# Substitutions in a minibinder against a Methanothrix carboxypeptidase regulatory-like domain-containing protein

Target sequence: MAASGHRMFVGQSLTLGISAIYDDGEPAADASVQVFLNGALYSQNQTDSTGFFRMALPGTGAGDWMFVISGDGHDEVIQFSIKES

Starting minibinder, 94 residues: SPHGLFAFIFPYPDPKSPSAKETLRELWREAARAFKAQIERLAERGVKEHLDRVGEILKEMEESFEALAKIGVAEEELRRLLEEVKAAFRRLAQ

Predicted complex (target, then binder):
């Protein structure tokens, strides 16, 4: 028990999956994923060998989210806002 | 540019947080519209090499929808949007 307890999120509301692909059909493997919450860097990660990244949002997930996915000199930006209920 | 990057997002439910249902609906709706727009961008470029990978990613979107259905979030509107994305993919595949 417990070593993986570092990954428990009290009050998490949803999980997001992101798949990234280049326009030649290759997965965007090991691409940089920068996650911003309300304009501040929240986390920094990488896609896996299939171009996939998964993340649990904290609490209710409320806030202004921006995901910047970068690979091979290209960027893709995903933005959305979640209102507090 | 001979090299572009596309990203697709899929919300999944957290069974421990029933207050997330409306958020899941909103995010899935936005994800479906964005997915359709990405398919349309690929079609404009005439790129056939994306079809197998885009189809795999579409399967992931369908799995996300099924997860929403299991917790009572999926509604006729969301199913209709999923069908629109699938129709856009079929047009790309033609």
């Amino acid at each position: 028990m417990a070593a993986s307890g570092h990954r428990m999120f009290v009050g998490q509301s949803l999980t997001l999956g992101i798949s990234a692909i280049y326009d030649d059909g290759e997965p965007a493997a090991d691409a940089s994923v920068q996650v911003f919450l309300n304009g501040a860097l929240y986390s920094q990660n990488q896609t896996d060998s299939t171009g996939f990244f998964r993340m649990a949002l904290p609490g209710t997930g409320a806030g202004d989210w921006m995901f910047v996915i970068s690979g091979d000199g290209h960027d893709e930006v995903i933005q959305f806002s979640i209102k507090e209920s | 540019s001979p090299h572009g990057l596309f990203a697709f997002i899929f919300p999944y439910p957290d069974p421990k947080s029933p207050s997330a249902k409306e958020t899941l609906r909103e995010l899935w709706r936005e994800a479906a519209r964005a997915f359709k727009a990405q398919i349309e961008r690929l079609a404009e470029r005439g790129v056939k090499e994306h079809l197998d990978r885009v189809g795999e990613i579409l399967k992931e979107m369908e799995e996300s929808f099924e997860a929403l259905a299991k917790i009572g979030v999926a509604e006729e509107e969301l199913r209709r949007l999923l069908e629109e994305v699938k129709a856009a993919f079929r047009r790309l595949a033609q």

None of these binders was made or tested; all structures and binding effects were predicted.

## The site

The binder's first strand paired with a target strand through backbone hydrogen bonds to target Thr15, Gly17, Ser19 and Ile21. Binder Leu5 lay against target Tyr22, Ile69 and His74, binder Ala7 against target Glu76, and binder Ile9 among target Leu16, Ile18, Ile78 and Phe80. The binder's helices reached both hydrophobic target residues, including Ile82, and the acidic Asp23 and Glu76.

Each trial modified the current lead, meaning the best design so far, initially the starting sequence.

## Trial 1: Ile9Val + Asp14Met + Ala20Ser

Bearing these substitutions, the binder was predicted to bind far less strongly. Binder Val9 reached target Phe67 but lost Ile18, and binder Met14 moved from target Gln12 and Ser13 to Leu14 and Thr15. The smaller valine may have filled its hydrophobic site less well.

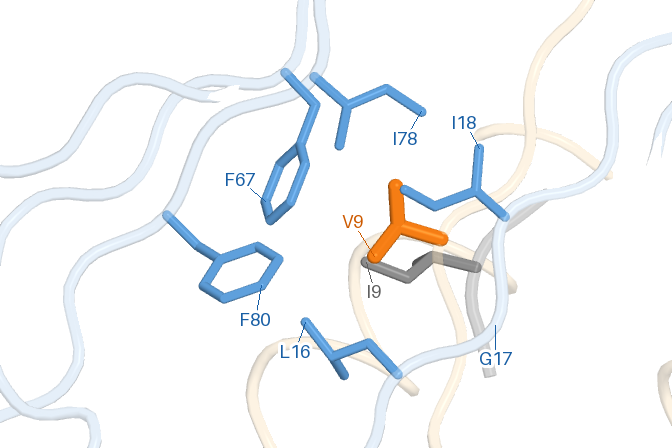
Ile9Val, with the old side chain gray, the new one orange, and target residues including Ile18 and Phe67 blue. Throughout, dashed lines are the polar contacts of just the one model drawn; the discussion ignores those that don't recur across predictions.

## Trial 2: His3Gln + Leu5Met + Phe10Lys

With the current lead as the baseline, this combination sharply lowered predicted affinity. Binder Met5 traded target Asp75 and Glu76 for Ala28 and Gly71, while binder Lys10 kept the backbone bond to target Gly17. The contacts did not explain so large a loss.

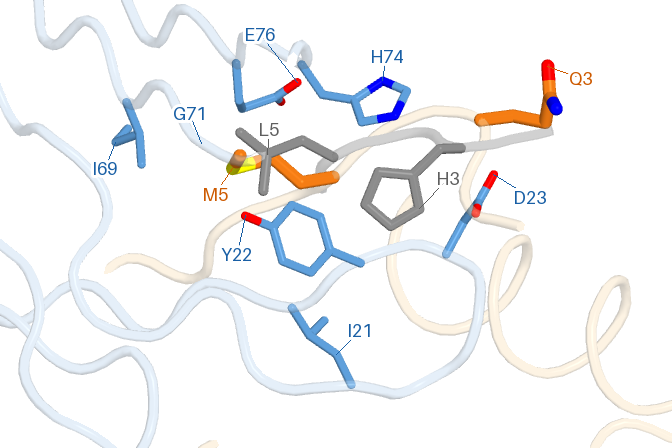
Leu5Met + His3Gln near target Tyr22, Asp23 and Ile69.

## Trial 3: His3Tyr + Leu5Tyr + Ala7Tyr

Once these tyrosines were introduced, binding was expected to decrease greatly. The pose shifted: binder Tyr5 left target Tyr22 and His74 to binder Tyr3, and binder Tyr12 lost its backbone bond to target Thr15. The added bulk probably disturbed the strand pairing.

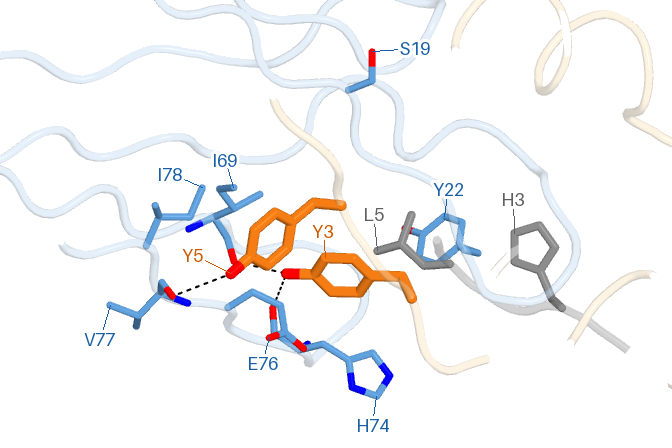
Leu5Tyr + His3Tyr near target Tyr22, His74 and Glu76, with the old binder laid onto the new pose.

## Trial 4: Leu5Val + Ala7Tyr + Tyr12Glu

Here the substitutions lowered modelled binding substantially. Binder Val5 retained only target Tyr22 and Glu76, and binder Glu12 lacked the backbone bond to target Thr15. Binder Tyr7 met target Ile18 as binder Ile9 lost it, suggesting that the ring intruded on its neighbour's space.

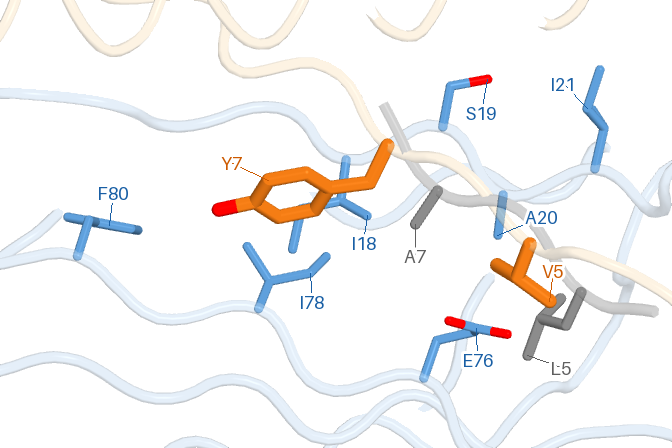
Leu5Val + Ala7Tyr near target Ile18, Glu76 and Ile78.

## Trial 5: Phe8Ser + Pro11Leu + Glu49Leu

The takeaway for this set was that predicted binding deteriorated badly. Binder Ser8 preserved the backbone bond to target Ser19 but no longer covered target Ile21. Losing that hydrophobic cover may have outweighed binder Leu11's new contact with target Leu16.

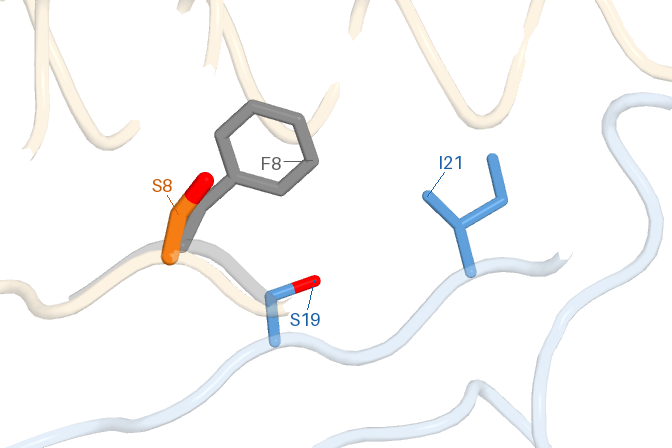
Phe8Ser beside target Ser19 and Ile21.

## Trial 6: Leu5Val + Arg41His + Ile57Met

Carrying these substitutions, the binder was predicted to bind much more weakly. Binder Val5 made no lasting contact, and the salt bridges from binder Arg41 to target Glu76 and binder Arg45 to target Asp23 disappeared. Those losses seemed likelier causes than binder Met57, which still touched target Ser19 and Ile21.

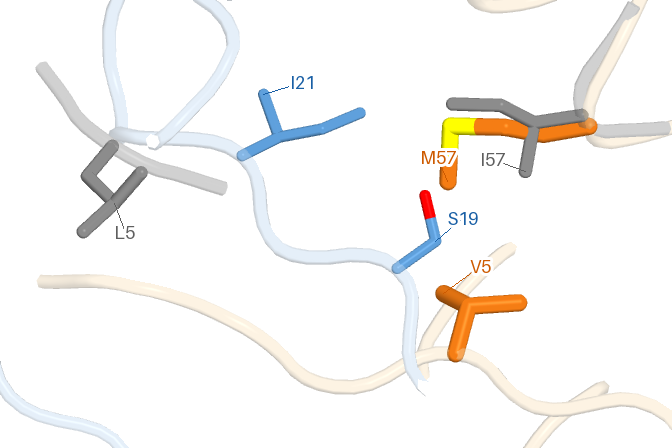
Leu5Val + Ile57Met with target Ser19 and Ile21, the old binder superimposed on the new pose.

## Trial 7: Phe6Arg + Ala20Ile + Gln38Arg

Relative to the current lead, this combination raised predicted affinity, and all three substitutions were carried forward. Binder Phe6 had rested against target Asp23, whereas arginine formed a salt bridge with it. Binder Arg38 also paired with that aspartate, replacing glutamine's hydrogen bond to target Glu76, although binder Arg45 lost its own bridge. Binder Ile20 reached target Ile82, which alanine had not. Better charge matching and added hydrophobic contact could both have helped.

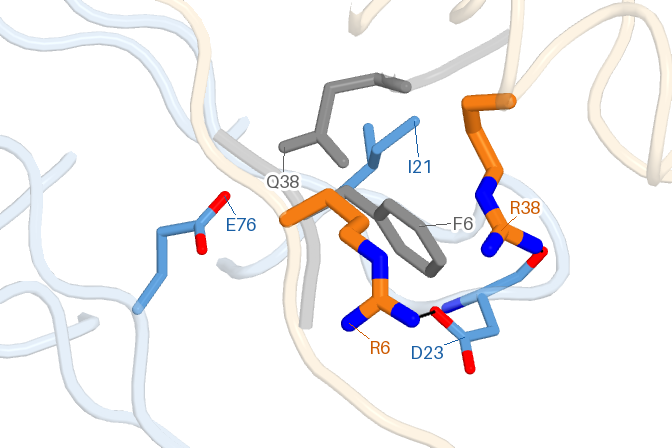
Phe6Arg + Gln38Arg near target Ile21, Asp23 and Glu76.

## Trial 8: Pro15Glu + Leu27Ile + Ile71Val

With this variant, binding was expected to increase, and it became the current lead. Binder Ile27 touched target Phe80 as leucine had, and binder Glu15 and Val71 had no consistent target partners. Binder Ile9 picked up contact with target Phe80, perhaps through subtle repacking, but the contacts left the gain largely unexplained.

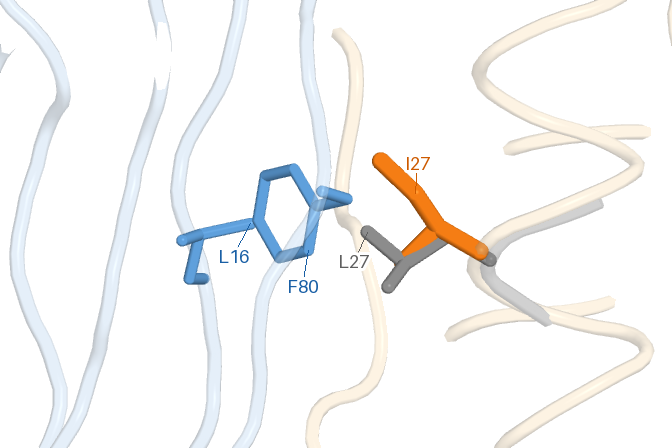
Leu27Ile beside target Leu16 and Phe80.

## Trial 9: Arg6Val + Asp14Arg + Glu60Phe

Here computed binding stayed about level, so the current lead was retained. Binder Val6 exchanged the salt bridge to target Asp23 for packing against target Ile21, possibly an even trade. Binder Arg14 lost a backbone bond to target Ser13, and binder Phe60 touched target Phe52 as glutamate had.

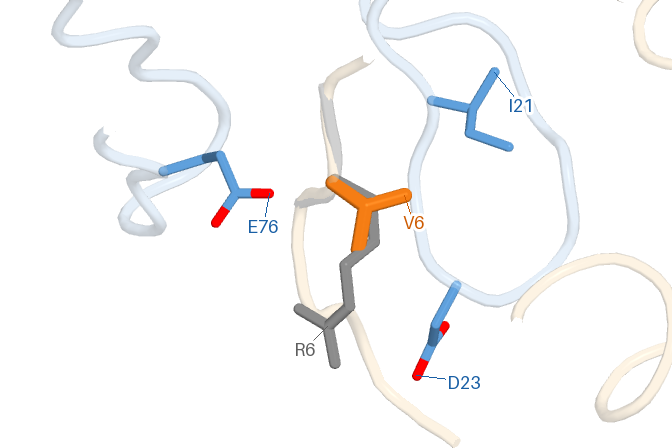
Arg6Val near target Ile21, Asp23 and Glu76.

## Trial 10: Ala7Trp + Thr23Val + Ile27Tyr

The upshot was a steep fall in predicted binding. Binder Trp7 added target Ile78 to alanine's partners, Ala20, Ile69 and Glu76, but binder Leu5 lost target Ala28 and Gly71. Binder Tyr27 reached target Ile82 as binder Ile20 left it. Either large ring may have displaced its neighbours.

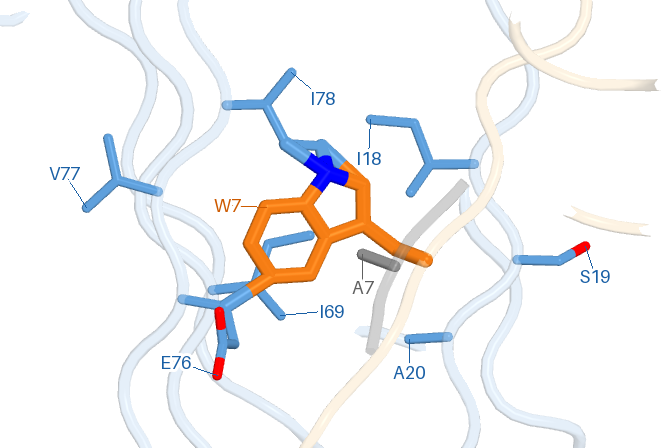
Ala7Trp among target Ala20, Ile69, Glu76 and Ile78.

## Trial 11: Leu5Pro + Phe8Leu + Asp14Asn

Bearing these substitutions, the binder was expected to bind less strongly. Binder Pro5 covered less of leucine's site, binder Leu8 lost target Ile21, and binder Gly4 and Arg6 lost their bonds to target Asp23. Proline's constrained backbone may have distorted the start of the strand.

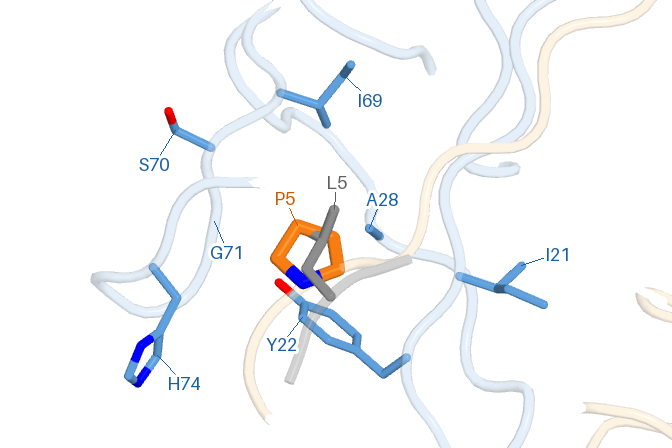
Leu5Pro near target Tyr22, Ile69 and Gly71.

## Trial 12: Tyr12Asp + Lys16Gln + Ile20Met

Against the current lead, this set kept predicted affinity near baseline and was not adopted. Binder Asp12 preserved the backbone bond to target Thr15 and added a salt bridge to target Arg54, while binder Met20 still reached target Ile82. Lost packing, including binder Ile9 against target Phe80, may have offset any benefit.

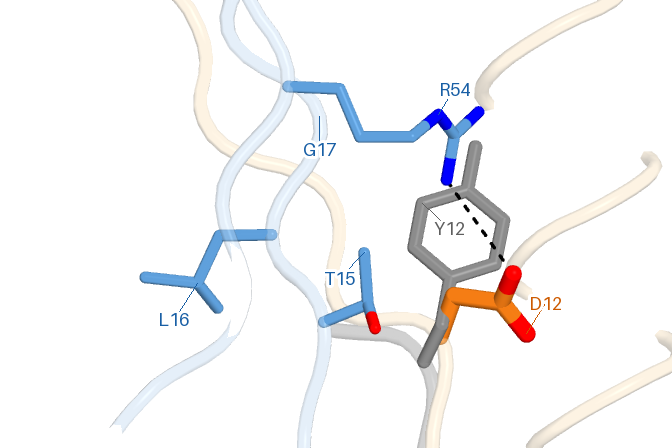
Tyr12Asp near target Thr15 and Arg54.

## Trial 13: Ala7Asn + Tyr12Gln + Lys16Asp

Once these changes were made, binding was expected to decrease. Binder Gln12 kept its hold on target Thr15, but binder Asn7 placed a polar amide among target Ala20, Ile69 and Ile78, probably a poor match. Binder Leu5 and Ile9 both lost some packing.

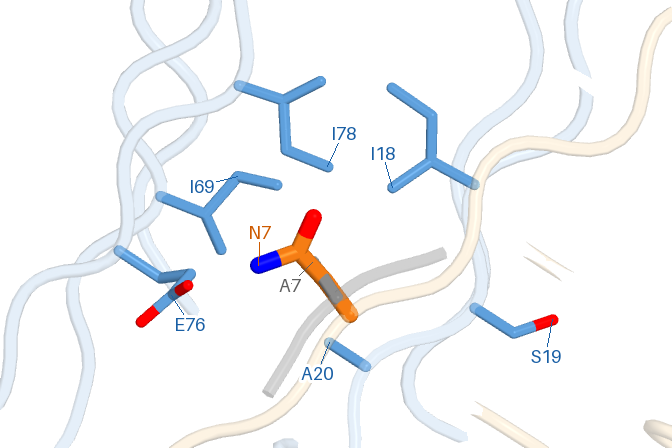
Ala7Asn among target Ala20, Ile69 and Ile78.

## Trial 14: Ile9Tyr + Ile20Lys + Arg53Lys

Here the substitutions greatly reduced modelled binding. Binder Tyr9 lost isoleucine's contacts with target Ile18 and Phe67, although both new lysines formed hydrogen bonds to the target backbone. A large ring with a hydroxyl may have fitted this hydrophobic cluster poorly.

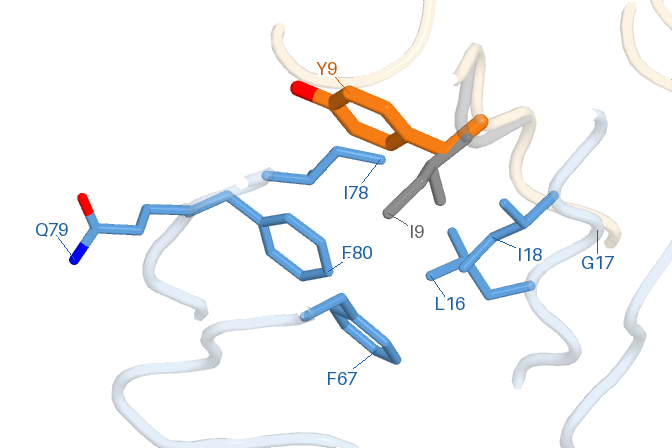
Ile9Tyr near target Leu16, Ile18, Phe67 and Phe80.

## Trial 15: Gly4Asn + Leu5Arg + Pro13Tyr

The takeaway was that predicted binding deteriorated severely. Binder Arg5 kept leucine's partners and added hydrogen bonds to the backbone of target Ile69, Gly71 and His74, but binder Arg6 lost its bridge to target Asp23. The new bonds may not have repaid the cost of partly burying a charge.

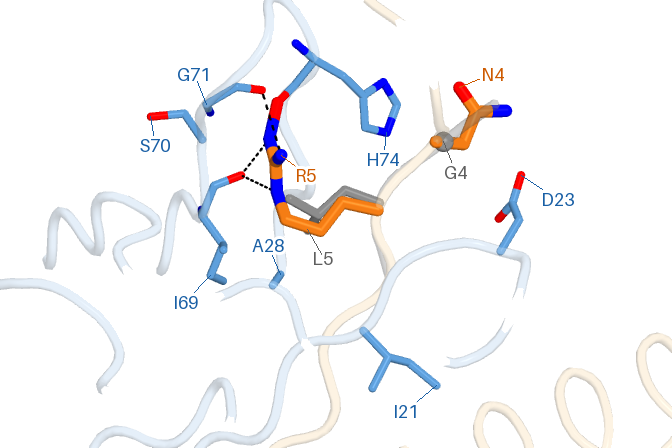
Leu5Arg + Gly4Asn near target Asp23, Ile69, Gly71 and His74.

## Trial 16: Pro2Val + Ala7Tyr + Pro11Thr

With these substitutions, the binder was predicted to bind far more weakly. Binder Tyr7 made hydrogen bonds to the backbone of target Val77 and Ile78, yet binder Leu5 lost target Ala28 and Gly71, and binder Ile9 lost target Phe67. Again, replacing the small alanine appeared to crowd its neighbours.

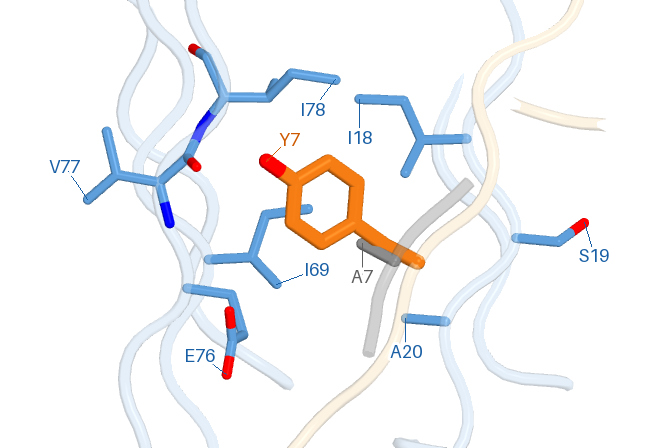
Ala7Tyr near target Ala20, Ile69, Val77 and Ile78.

## Trial 17: Phe8Leu + Pro13Met + Ile27Tyr

Compared with the current lead, this set sharply lowered predicted affinity. Binder Phe8, Pro13 and Ile27 had touched target Ile21, Leu14 and Phe80, respectively. The variant could not be placed reliably on the target, so its contacts offered no explanation.

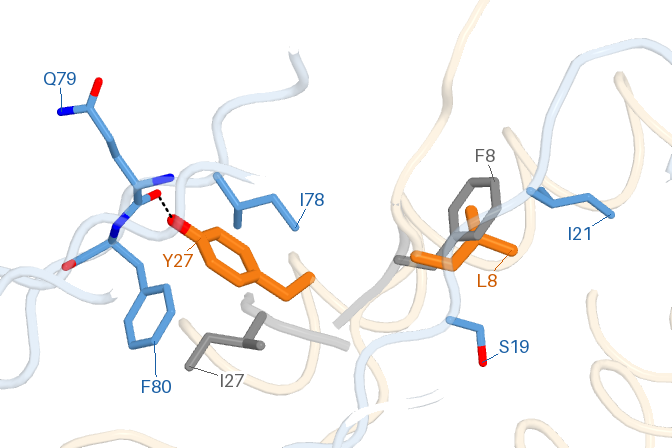
Phe8Leu + Ile27Tyr with target Ser19, Ile21 and Phe80.

## Trial 18: Gly4Tyr + Leu5His + Tyr12Gln

For this variant, binding was expected to fall below that of the current lead. Binder His5 gained a hydrogen bond to the backbone of target Ile69 but lost target Ala28. Binder Tyr4 touched target His74, and binder Arg6 lost its bridge to target Asp23. The more polar histidine may have suited this site less well than leucine.

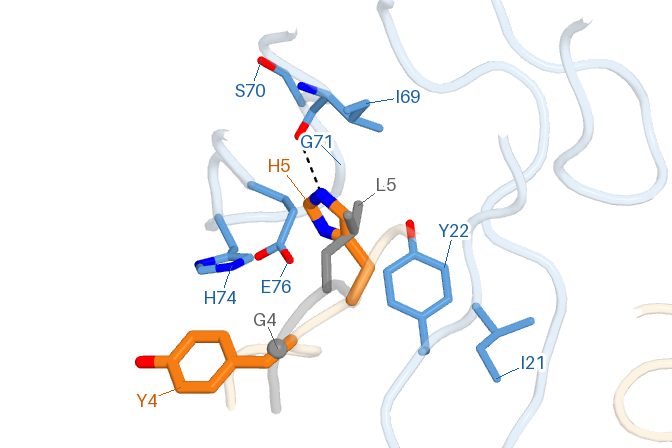
Leu5His + Gly4Tyr near target Tyr22, Ile69 and His74.

## The best design

The design from trial 8 was the best overall, with far stronger predicted binding than the start and a confidently modelled interface. It carried Phe6Arg + Pro15Glu + Ala20Ile + Leu27Ile + Gln38Arg + Ile71Val.

Final sequence: SPHGLRAFIFPYPDEKSPSIKETLREIWREAARAFKARIERLAERGVKEHLDRVGEILKEMEESFEALAKVGVAEEELRRLLEEVKAAFRRLAQ

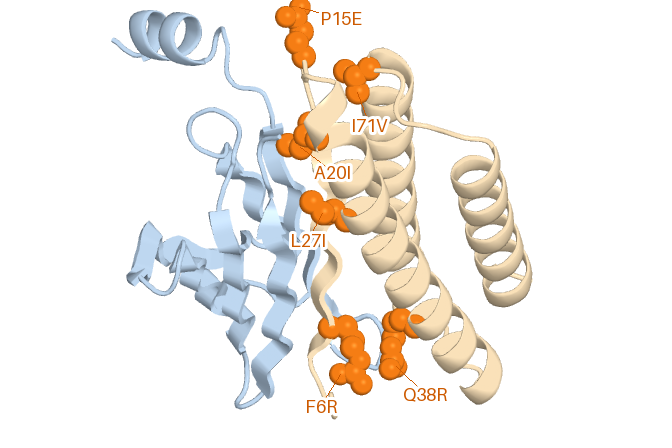
The final complex, with the target pale blue, the binder pale orange and the side chains that differ from the start as orange spheres.

## What this target wanted from a binder

Because substitutions always came in groups, preferences at single positions remained inferences. The predictions favored a binder strand paired along target residues 15 to 21, with a particular pattern of side chains: leucine at binder position 5 against target Tyr22 and Ile69, a small alanine at binder position 7, and isoleucine at binder position 9 in the cluster around target Ile18 and Phe80. Binder Phe8 covered target Ile21 on the strand's other face. Every variant altering one of these four positions had weaker predicted binding.

Around that strand, the predictions favored positive charge near target Asp23, supplied by binder Arg6 and Arg38, and hydrophobic side chains at binder positions 20 and 27 against target Ile82 and Phe80. Binder positions 6 and 12 seemed more tolerant, accepting valine and aspartate, respectively, in variants that kept their backbone bonds.

The predictions disfavored bulky or polar residues at binder position 7, smaller ones at 8, valine or tyrosine at 9, tyrosine at 27, and every replacement tried at 5. New hydrogen bonds repeatedly failed to rescue predicted binding when the strand's close packing was disturbed.